# Mutations in a nanobody designed against a DUF551 domain-containing protein

The nanobody (VHH) covered a surface of the DUF551 domain-containing protein formed by strands, a loop and a helix, where aromatic and aliphatic side chains lay among acidic ones. All structures and effects came from computational prediction, and none was confirmed by experiment.

Target sequence: MIDEKKITEASDAYIGYPKEVDEGVETSMRRDAFRAGVEWFKQALWHDASEEPQVAKQILVQWLNEGEVDYEVDWVYPGVDWCIYVKNNNIIKWCYIDNLH

Starting nanobody: QVQLQESGGGLVQAGGSLRLSCAASGRTDIVSAMGWFRQAPGKEREFVATVRLRNGFTVYADFVKGRFTLSRDNAKNMVYLQMNSLKPEDTAVYYCGASRNNPLSPDPDDYDYWGQGTQVTVSS

A model of the two together, with the target as the first chain:
């Protein structure tokens, strides 16, 4: 689950104060821009399965399990066939575990 | 606590096919992955393919090039290696390995239990 409380806290810290009922349009637009950046980063973390990861790295993969997105943690080992791994296991996206601190 | 028995090896002409089987017995509930390795005389044990039993994920060595297919039958505690388009360089003793906690590793040191091996010989 996405941690909305932490996103809100980070947005408040960036703006300098918590959201107010009567804040100006410019401040409200900056809060919106901050959240748009968060959403972009969440999408940018994921690599398309066509892109092969570096070897000796731990990855989180998204795969289709009977039509539903599911997740698995795997290692990228030298000498294994990435394209076959993707095809046989229905991999659609992946990210490096190190990027999820 | 886990015993593995390979079968299905033999002599075949180049271009032919063989199907290897590995039966697991004993404490099979602790096995998370099963795979195949091979060893030719004077060479190190070489990874071929492995499967995670929970979800069926497979990993193959690059040299396989789509010629081999690894499958499982969890109800029978069996894994199968269908080997097609066999070449003389595929000649080796093929070993089944099982791991208790394996992220689909090609490293033989990540496998806890081993069978005795089955000979595959591919004539030119």

Numbering is sequential along each chain and follows no antibody scheme. On the target, the strands contributed W63 and E72 to W75, the loop Y77 to D81, and the helix I84, Y85, N88 and N89.

In the starting model, the binder's CDR2 formed salt bridges from R52 to target E72 and D74, and from R54 to E72. Binder framework residues Y60 and D62 made backbone hydrogen bonds with target D81 and G79, while CDR3 lay against target W75 and Y77. Each step mutated the binder's parent sequence, meaning the best design up to that point, and was compared with it.

## 1. Positions 59, 107 and 108

Together, V to F at position 59, D to Y at position 107 and P to E at position 108 likely favored complex formation. In CDR2, F59 kept the valine's contacts with target V80 and Y85 and also reached D74 and Y77. In CDR3, Y107 settled against target Y77, where the aspartate had made no stable contact, and binder L104 gained a backbone hydrogen bond to Y77. Position 108 had no lasting contact before or after. Aromatic packing around Y77 plausibly helped, although no mutation was isolated. All three were carried forward.

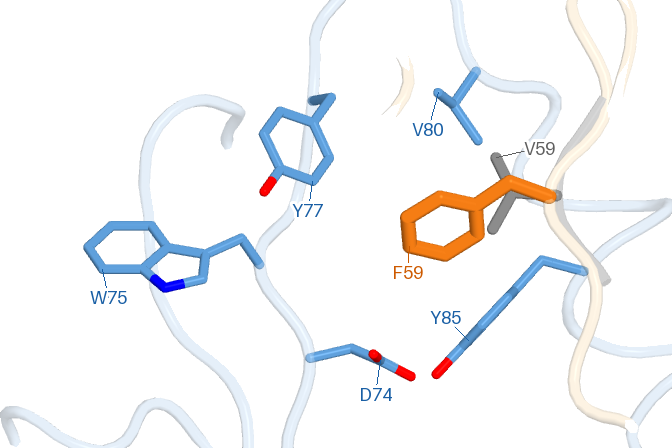
V to F at position 59, with the old side chain gray, the new one orange, and target D74, W75, Y77, V80 and Y85 blue. In every panel, a dashed line is a polar contact in that particular model; only those that persist from model to model count as bonds in the text.

## 2. Positions 57 and 58

For F to I at position 57 with T to Q at position 58, predicted binding improved relative to the parent sequence. In CDR2, I57 retained the ring's contacts with target W63, E72 and N89 but gave up V61, Y85 and I91. Q58 kept the backbone hydrogen bond to N89 and lost the threonine's additional one. These losses did not explain the gain. Both mutations were kept.

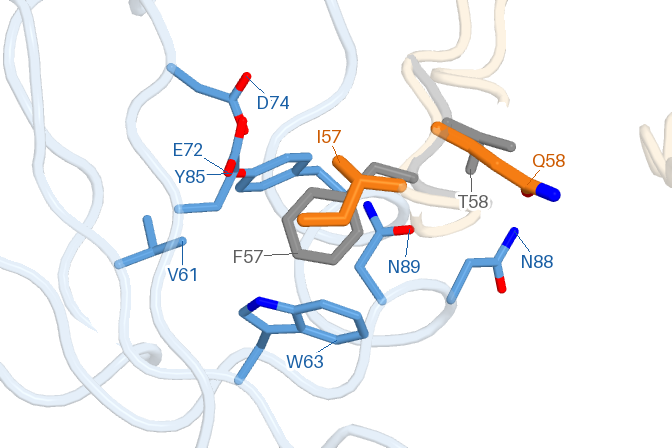
F to I at position 57 and T to Q at position 58, near target W63, E72, Y85 and N89.

## 3. Positions 59 and 104

The predicted consequence of F to N at position 59 and L to W at position 104 was greatly weakened binding. The variant could not be placed reliably on the target. A small amide seemed a poor substitute for a ring lying against target Y77, V80 and Y85, and tryptophan may have disturbed the backbone hydrogen bond from position 104 to Y77. Neither was kept.

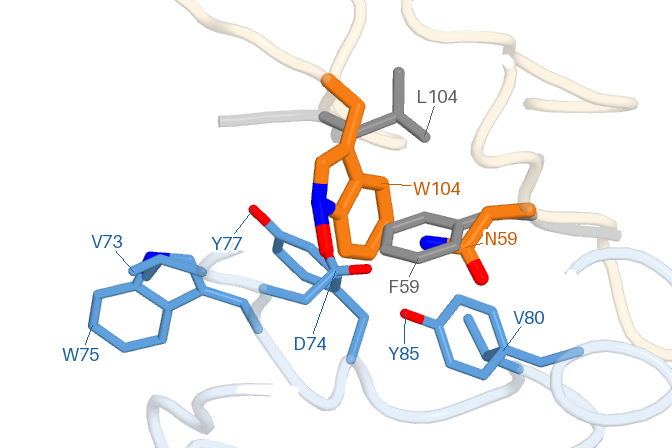
F to N at position 59 and L to W at position 104, near target W75, Y77, V80 and Y85.

## 4. Position 101

As a result of N to S at position 101, predicted affinity increased. Neither residue made a stable target contact from this CDR3 position, so the contacts offered no explanation. The serine joined the parent sequence.

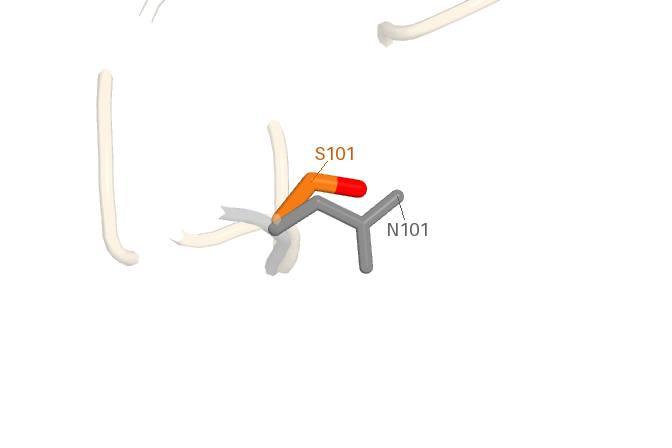
N to S at position 101, with no target residue near enough to be drawn.

## 5. Position 107

Y to T at position 107 likely disfavored complex formation to a large degree. The tyrosine had rested against target Y77, and without it the model found no dependable binding arrangement. This single mutation suggested that a short, branched side chain could not replace the ring's broad surface. Y107 stayed.

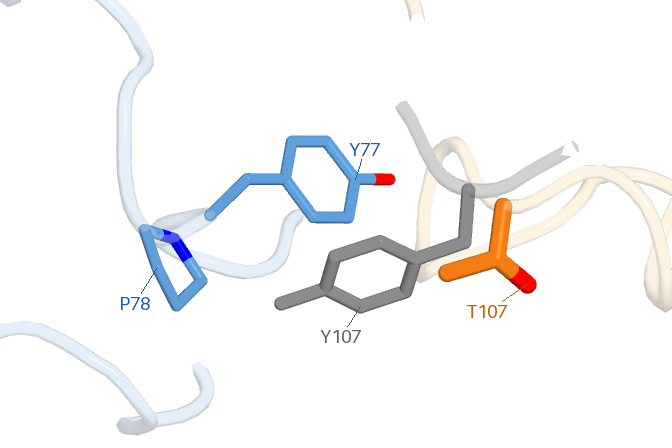
Y to T at position 107, beside target Y77 and P78.

## 6. Positions 54, 57 and 105

With R to H at position 54, I to V at position 57 and S to R at position 105, predicted binding was far weaker than for the parent sequence. The complex became uncertain. Histidine, short and mostly neutral, was unlikely to preserve the salt bridge to target E72. Valine offered less surface to target W63, and arginine added bulk where serine had only grazed Y77. The variant was dropped.

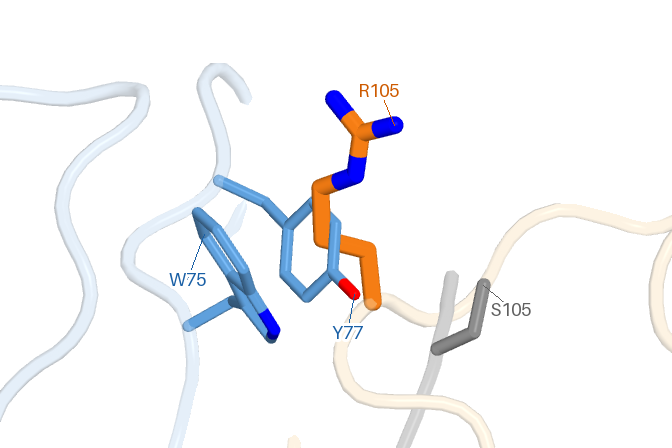
S to R at position 105, near target W75 and Y77, with the variant overlaid on the earlier design's pose.

## 7. Position 59

F to L at position 59 had the predicted consequence of sharply weakened binding. Leucine still touched target Y77, V80 and Y85 but no longer reached D74, while binder D62 gained contact with V80. Hydrophobicity alone was apparently insufficient, and the flat ring's shape and reach seemed to matter. F59 was retained.

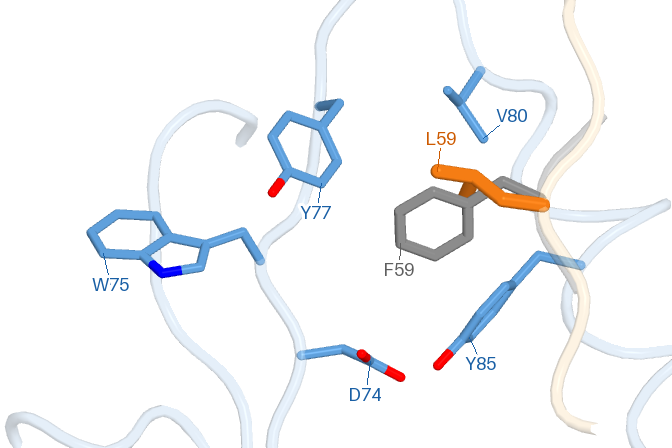
F to L at position 59, among target D74, Y77, V80 and Y85.

## 8. Positions 54, 106 and 107

After R to Y at position 54, P to L at position 106 and Y to N at position 107, predicted affinity fell steeply. No reliable complex emerged. The mutations removed the charge paired with target E72, a rigid proline lying against Y77 and V80, and the ring beside Y77. Any of these could have contributed, and all were discarded.

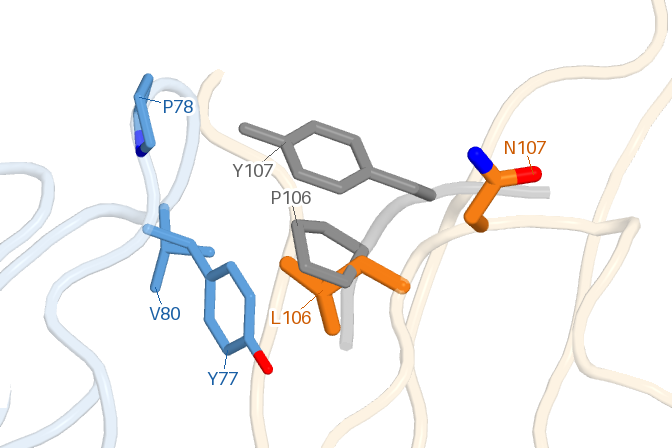
P to L at position 106 and Y to N at position 107, near target Y77, P78 and V80.

## 9. Positions 59 and 107

F to V at position 59 plus Y to A at position 107 likely worked strongly against complex formation. The binder's placement became unresolved. Both rings that had touched target Y77 gave way to small side chains, probably leaving it with little to lie against. The parent sequence stood.

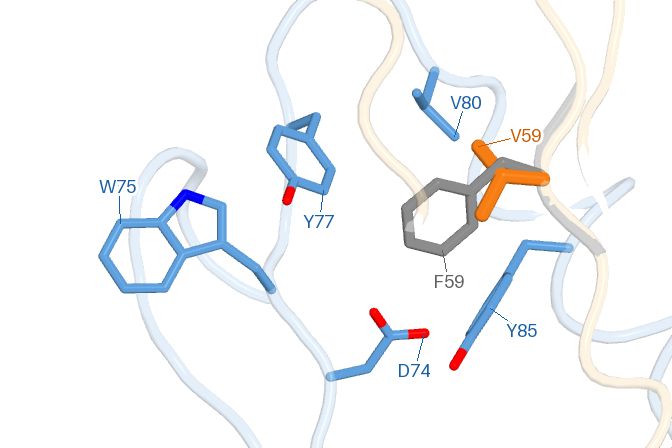
F to V at position 59, facing target D74, Y77, V80 and Y85.

## 10. Positions 59, 104 and 106

For F to V at position 59, L to W at position 104 and P to L at position 106, the prediction was much weaker binding than the parent's. The model gave no trustworthy complex. Y107 remained, but it evidently could not compensate for changes to these other neighbors of target Y77. None was adopted.

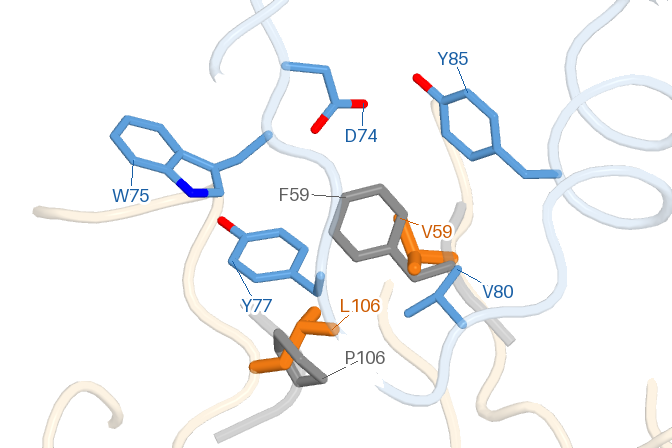
F to V at position 59 and P to L at position 106, near target Y77, V80 and Y85.

## 11. Positions 59 and 104

The modelled consequence of F to W at position 59 and L to I at position 104 was a large loss of binding. W59 kept target V80 and Y85 but exchanged D74 and Y77 for W82. I104 only brushed D74 and Y77, without the leucine's backbone hydrogen bond. Binder I57 lost target E72, and binder D62 gained V80. The larger ring may have shifted the fit. Both mutations were rejected.

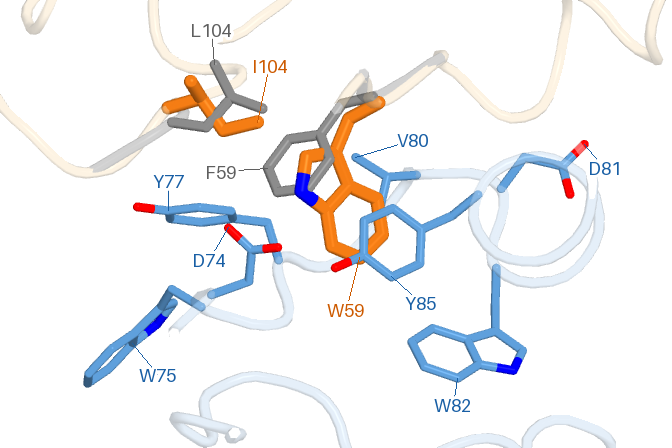
F to W at position 59 and L to I at position 104, near target D74, Y77, V80, W82 and Y85.

## 12. Positions 52 and 107

As a result of R to I at position 52 and Y to K at position 107, expected affinity dropped sharply. The variant had no well-defined position on the target. Isoleucine could not reproduce the salt bridges to target E72 and D74, and lysine offered Y77 no ring, so either loss might have been responsible. Neither mutation was retained.

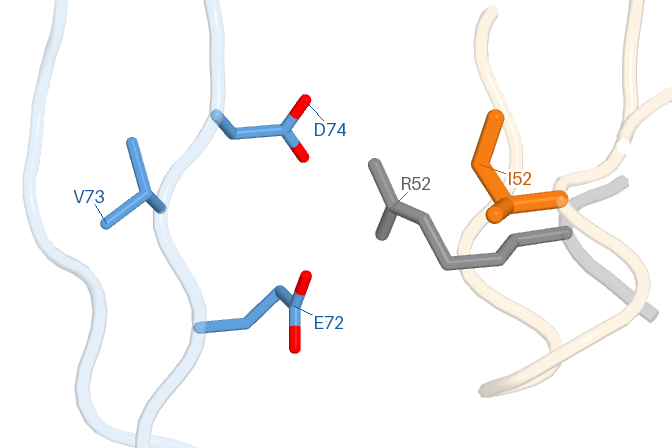
R to I at position 52, beside target E72, V73 and D74.

## 13. Positions 59 and 105

F to W at position 59 with S to V at position 105 likely impaired complex formation severely. V105 made fuller contact with target Y77 than serine had, and binder D62 gained V80. However, W59 again traded D74 and Y77 for W82. The recurrence implicated tryptophan, although it was never tested alone. The parent sequence was unchanged.

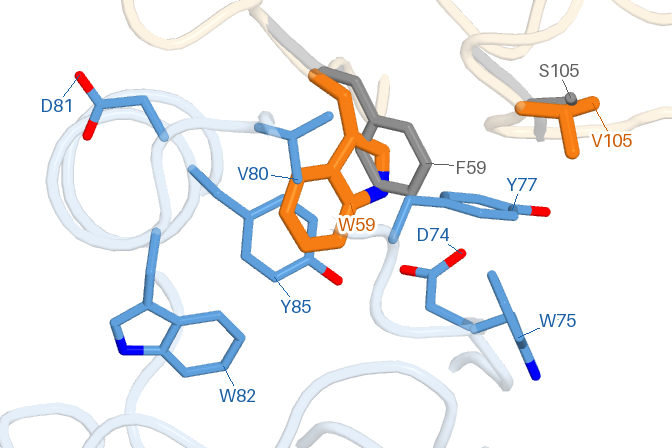
F to W at position 59 and S to V at position 105, near target Y77, V80, W82 and Y85.

## 14. Positions 57 and 59

With I to Q at position 57 and F to V at position 59, predicted binding fell far below that of the parent sequence. No convincing complex was obtained. Glutamine put a polar group where isoleucine had met target W63, while valine had previously fallen short of D74 and Y77. Both mutations were set aside.

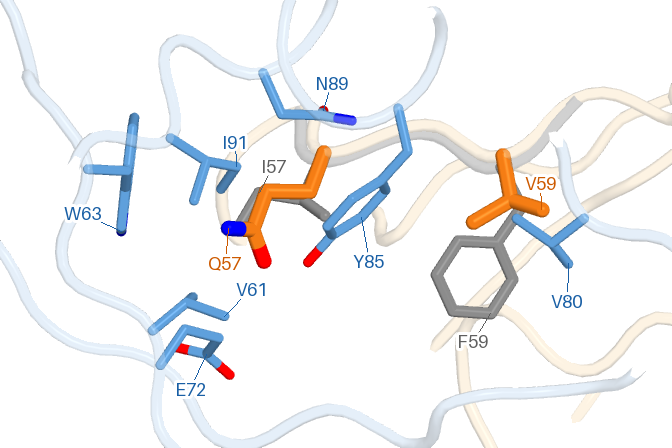
I to Q at position 57 and F to V at position 59, near target W63, E72, V80 and Y85.

## 15. Positions 102 and 103

The predicted consequence of N to D at position 102 and P to S at position 103 was strengthened binding. In CDR3, the asparagine had made no stable contact, whereas D102 sat near target E72, a normally unfavorable pairing of like charges. S103 lightly touched target W75 and Y77, where proline had grazed only W75. These contacts did not account for the gain. Both mutations entered the parent sequence.

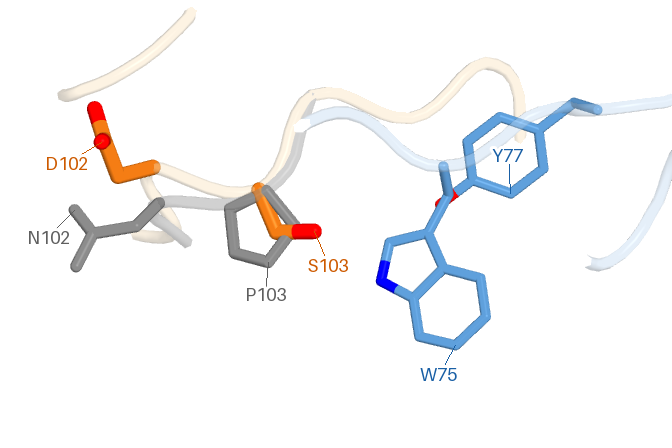
N to D at position 102 and P to S at position 103, near target W75 and Y77.

## 16. Positions 105 and 107

Following S to R at position 105 and Y to F at position 107, computed affinity decreased greatly. Both new residues lay against target Y77, and binder D102 was no longer near E72, so the contacts gave no clear cause. Either the arginine's bulk and charge or the missing tyrosine hydroxyl could have mattered. Neither mutation was kept.

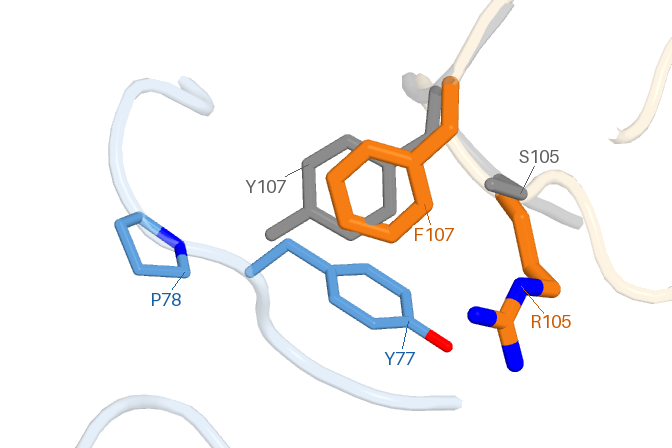
S to R at position 105 and Y to F at position 107, beside target Y77 and P78.

## 17. Positions 52, 57 and 107

R to M at position 52, I to F at position 57 and Y to F at position 107 likely disfavored complex formation heavily. The binder could not be positioned with confidence. Uncharged methionine could not form the salt bridges to target E72 and D74, a plausible cause, though the two phenylalanines may also have contributed. The variant was discarded.

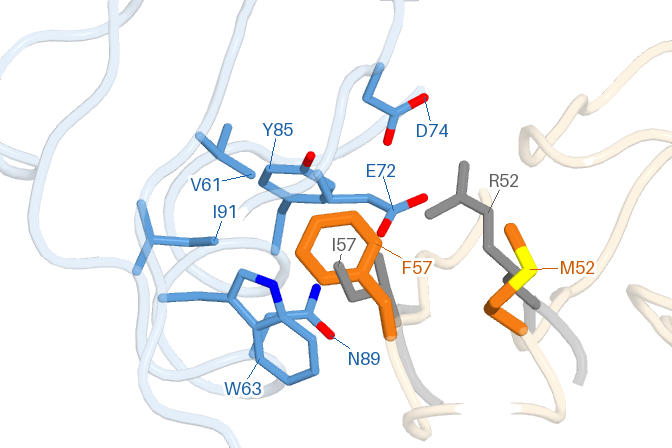
R to M at position 52 and I to F at position 57, near target W63, E72, D74 and Y85.

## 18. Positions 57 and 103

For I to M at position 57 with S to Y at position 103, predicted binding weakened relative to the parent sequence. M57 kept target W63, E72 and N89 and added Y85. Y103 lay against target V73 in place of the serine's light contacts with W75 and Y77. As in step 2, broader contact at position 57 accompanied the poorer design, but its effect was not isolated. The parent sequence was retained.

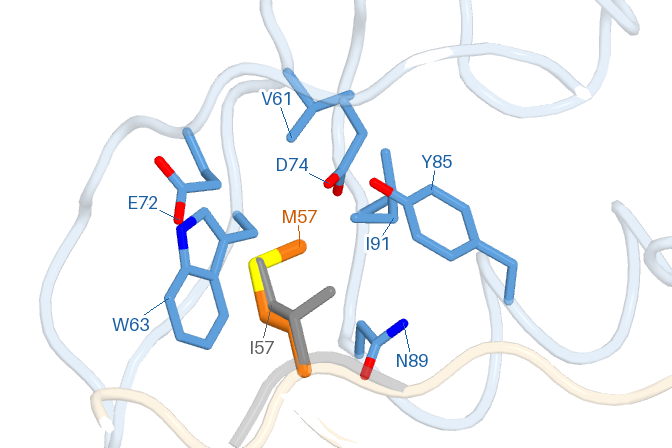
I to M at position 57, among target W63, E72, Y85 and N89.

## 19. Positions 57 and 107

The expected consequence of I to G at position 57 and Y to M at position 107 was much weaker binding. Lacking a side chain, G57 lost target W63 and E72 and only skimmed N89. M107 still touched target Y77, and binder D102 was no longer near E72. Lost packing at position 57 and the missing ring at 107 were both plausible causes. Neither mutation was adopted.

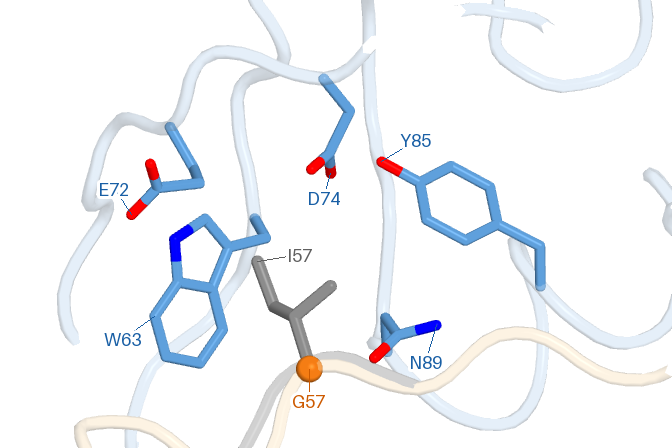
I to G at position 57, near target W63, E72 and N89.

## What the predictions favored

The best design came from step 15 and carried the mutations of steps 1, 2, 4 and 15. It was predicted to bind far better than the starting nanobody, with a confidently modelled interface.

Final nanobody: QVQLQESGGGLVQAGGSLRLSCAASGRTDIVSAMGWFRQAPGKEREFVATVRLRNGIQFYADFVKGRFTLSRDNAKNMVYLQMNSLKPEDTAVYYCGASRSDSLSPYEDDYDYWGQGTQVTVSS

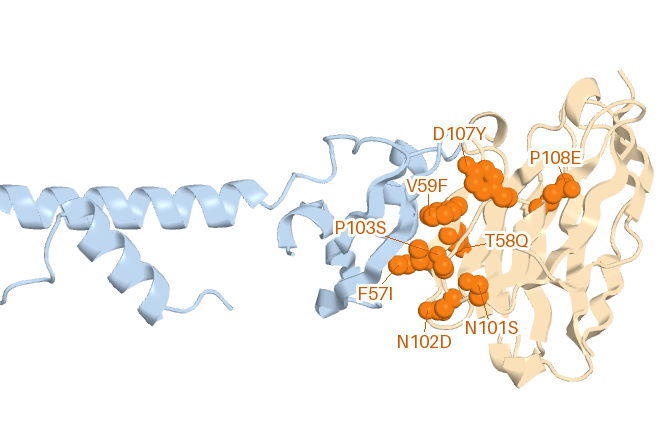
The final complex, with the target pale blue, the binder pale orange and side chains differing from the start as orange spheres.

The predictions most clearly favored aromatic packing around target Y77, from phenylalanine at binder position 59 and tyrosine at 107. F59 also spanned target D74, V80 and Y85. Single mutations supported both choices, and every replacement tried at either position belonged to a much poorer design. Binder P106 and the backbone hydrogen bond from L104 completed this patch.

Evidence elsewhere came mostly from combined mutations. It favored arginines at binder positions 52 and 54 opposite the target's acidic strand, and a medium-sized hydrophobic isoleucine at 57 against target W63. Small polar serines at 101, 103 and 105, together with D102, were also part of the best design. The hydrogen bonds from binder N55, Y60 and D62 to target E72, D81 and G79 persisted but were never tested.

The predictions argued against shrinking or enlarging F59, replacing Y107, removing the CDR2 arginines or placing bulky residues at positions 103 to 105. Additional contacts alone did not reliably indicate better predicted binding.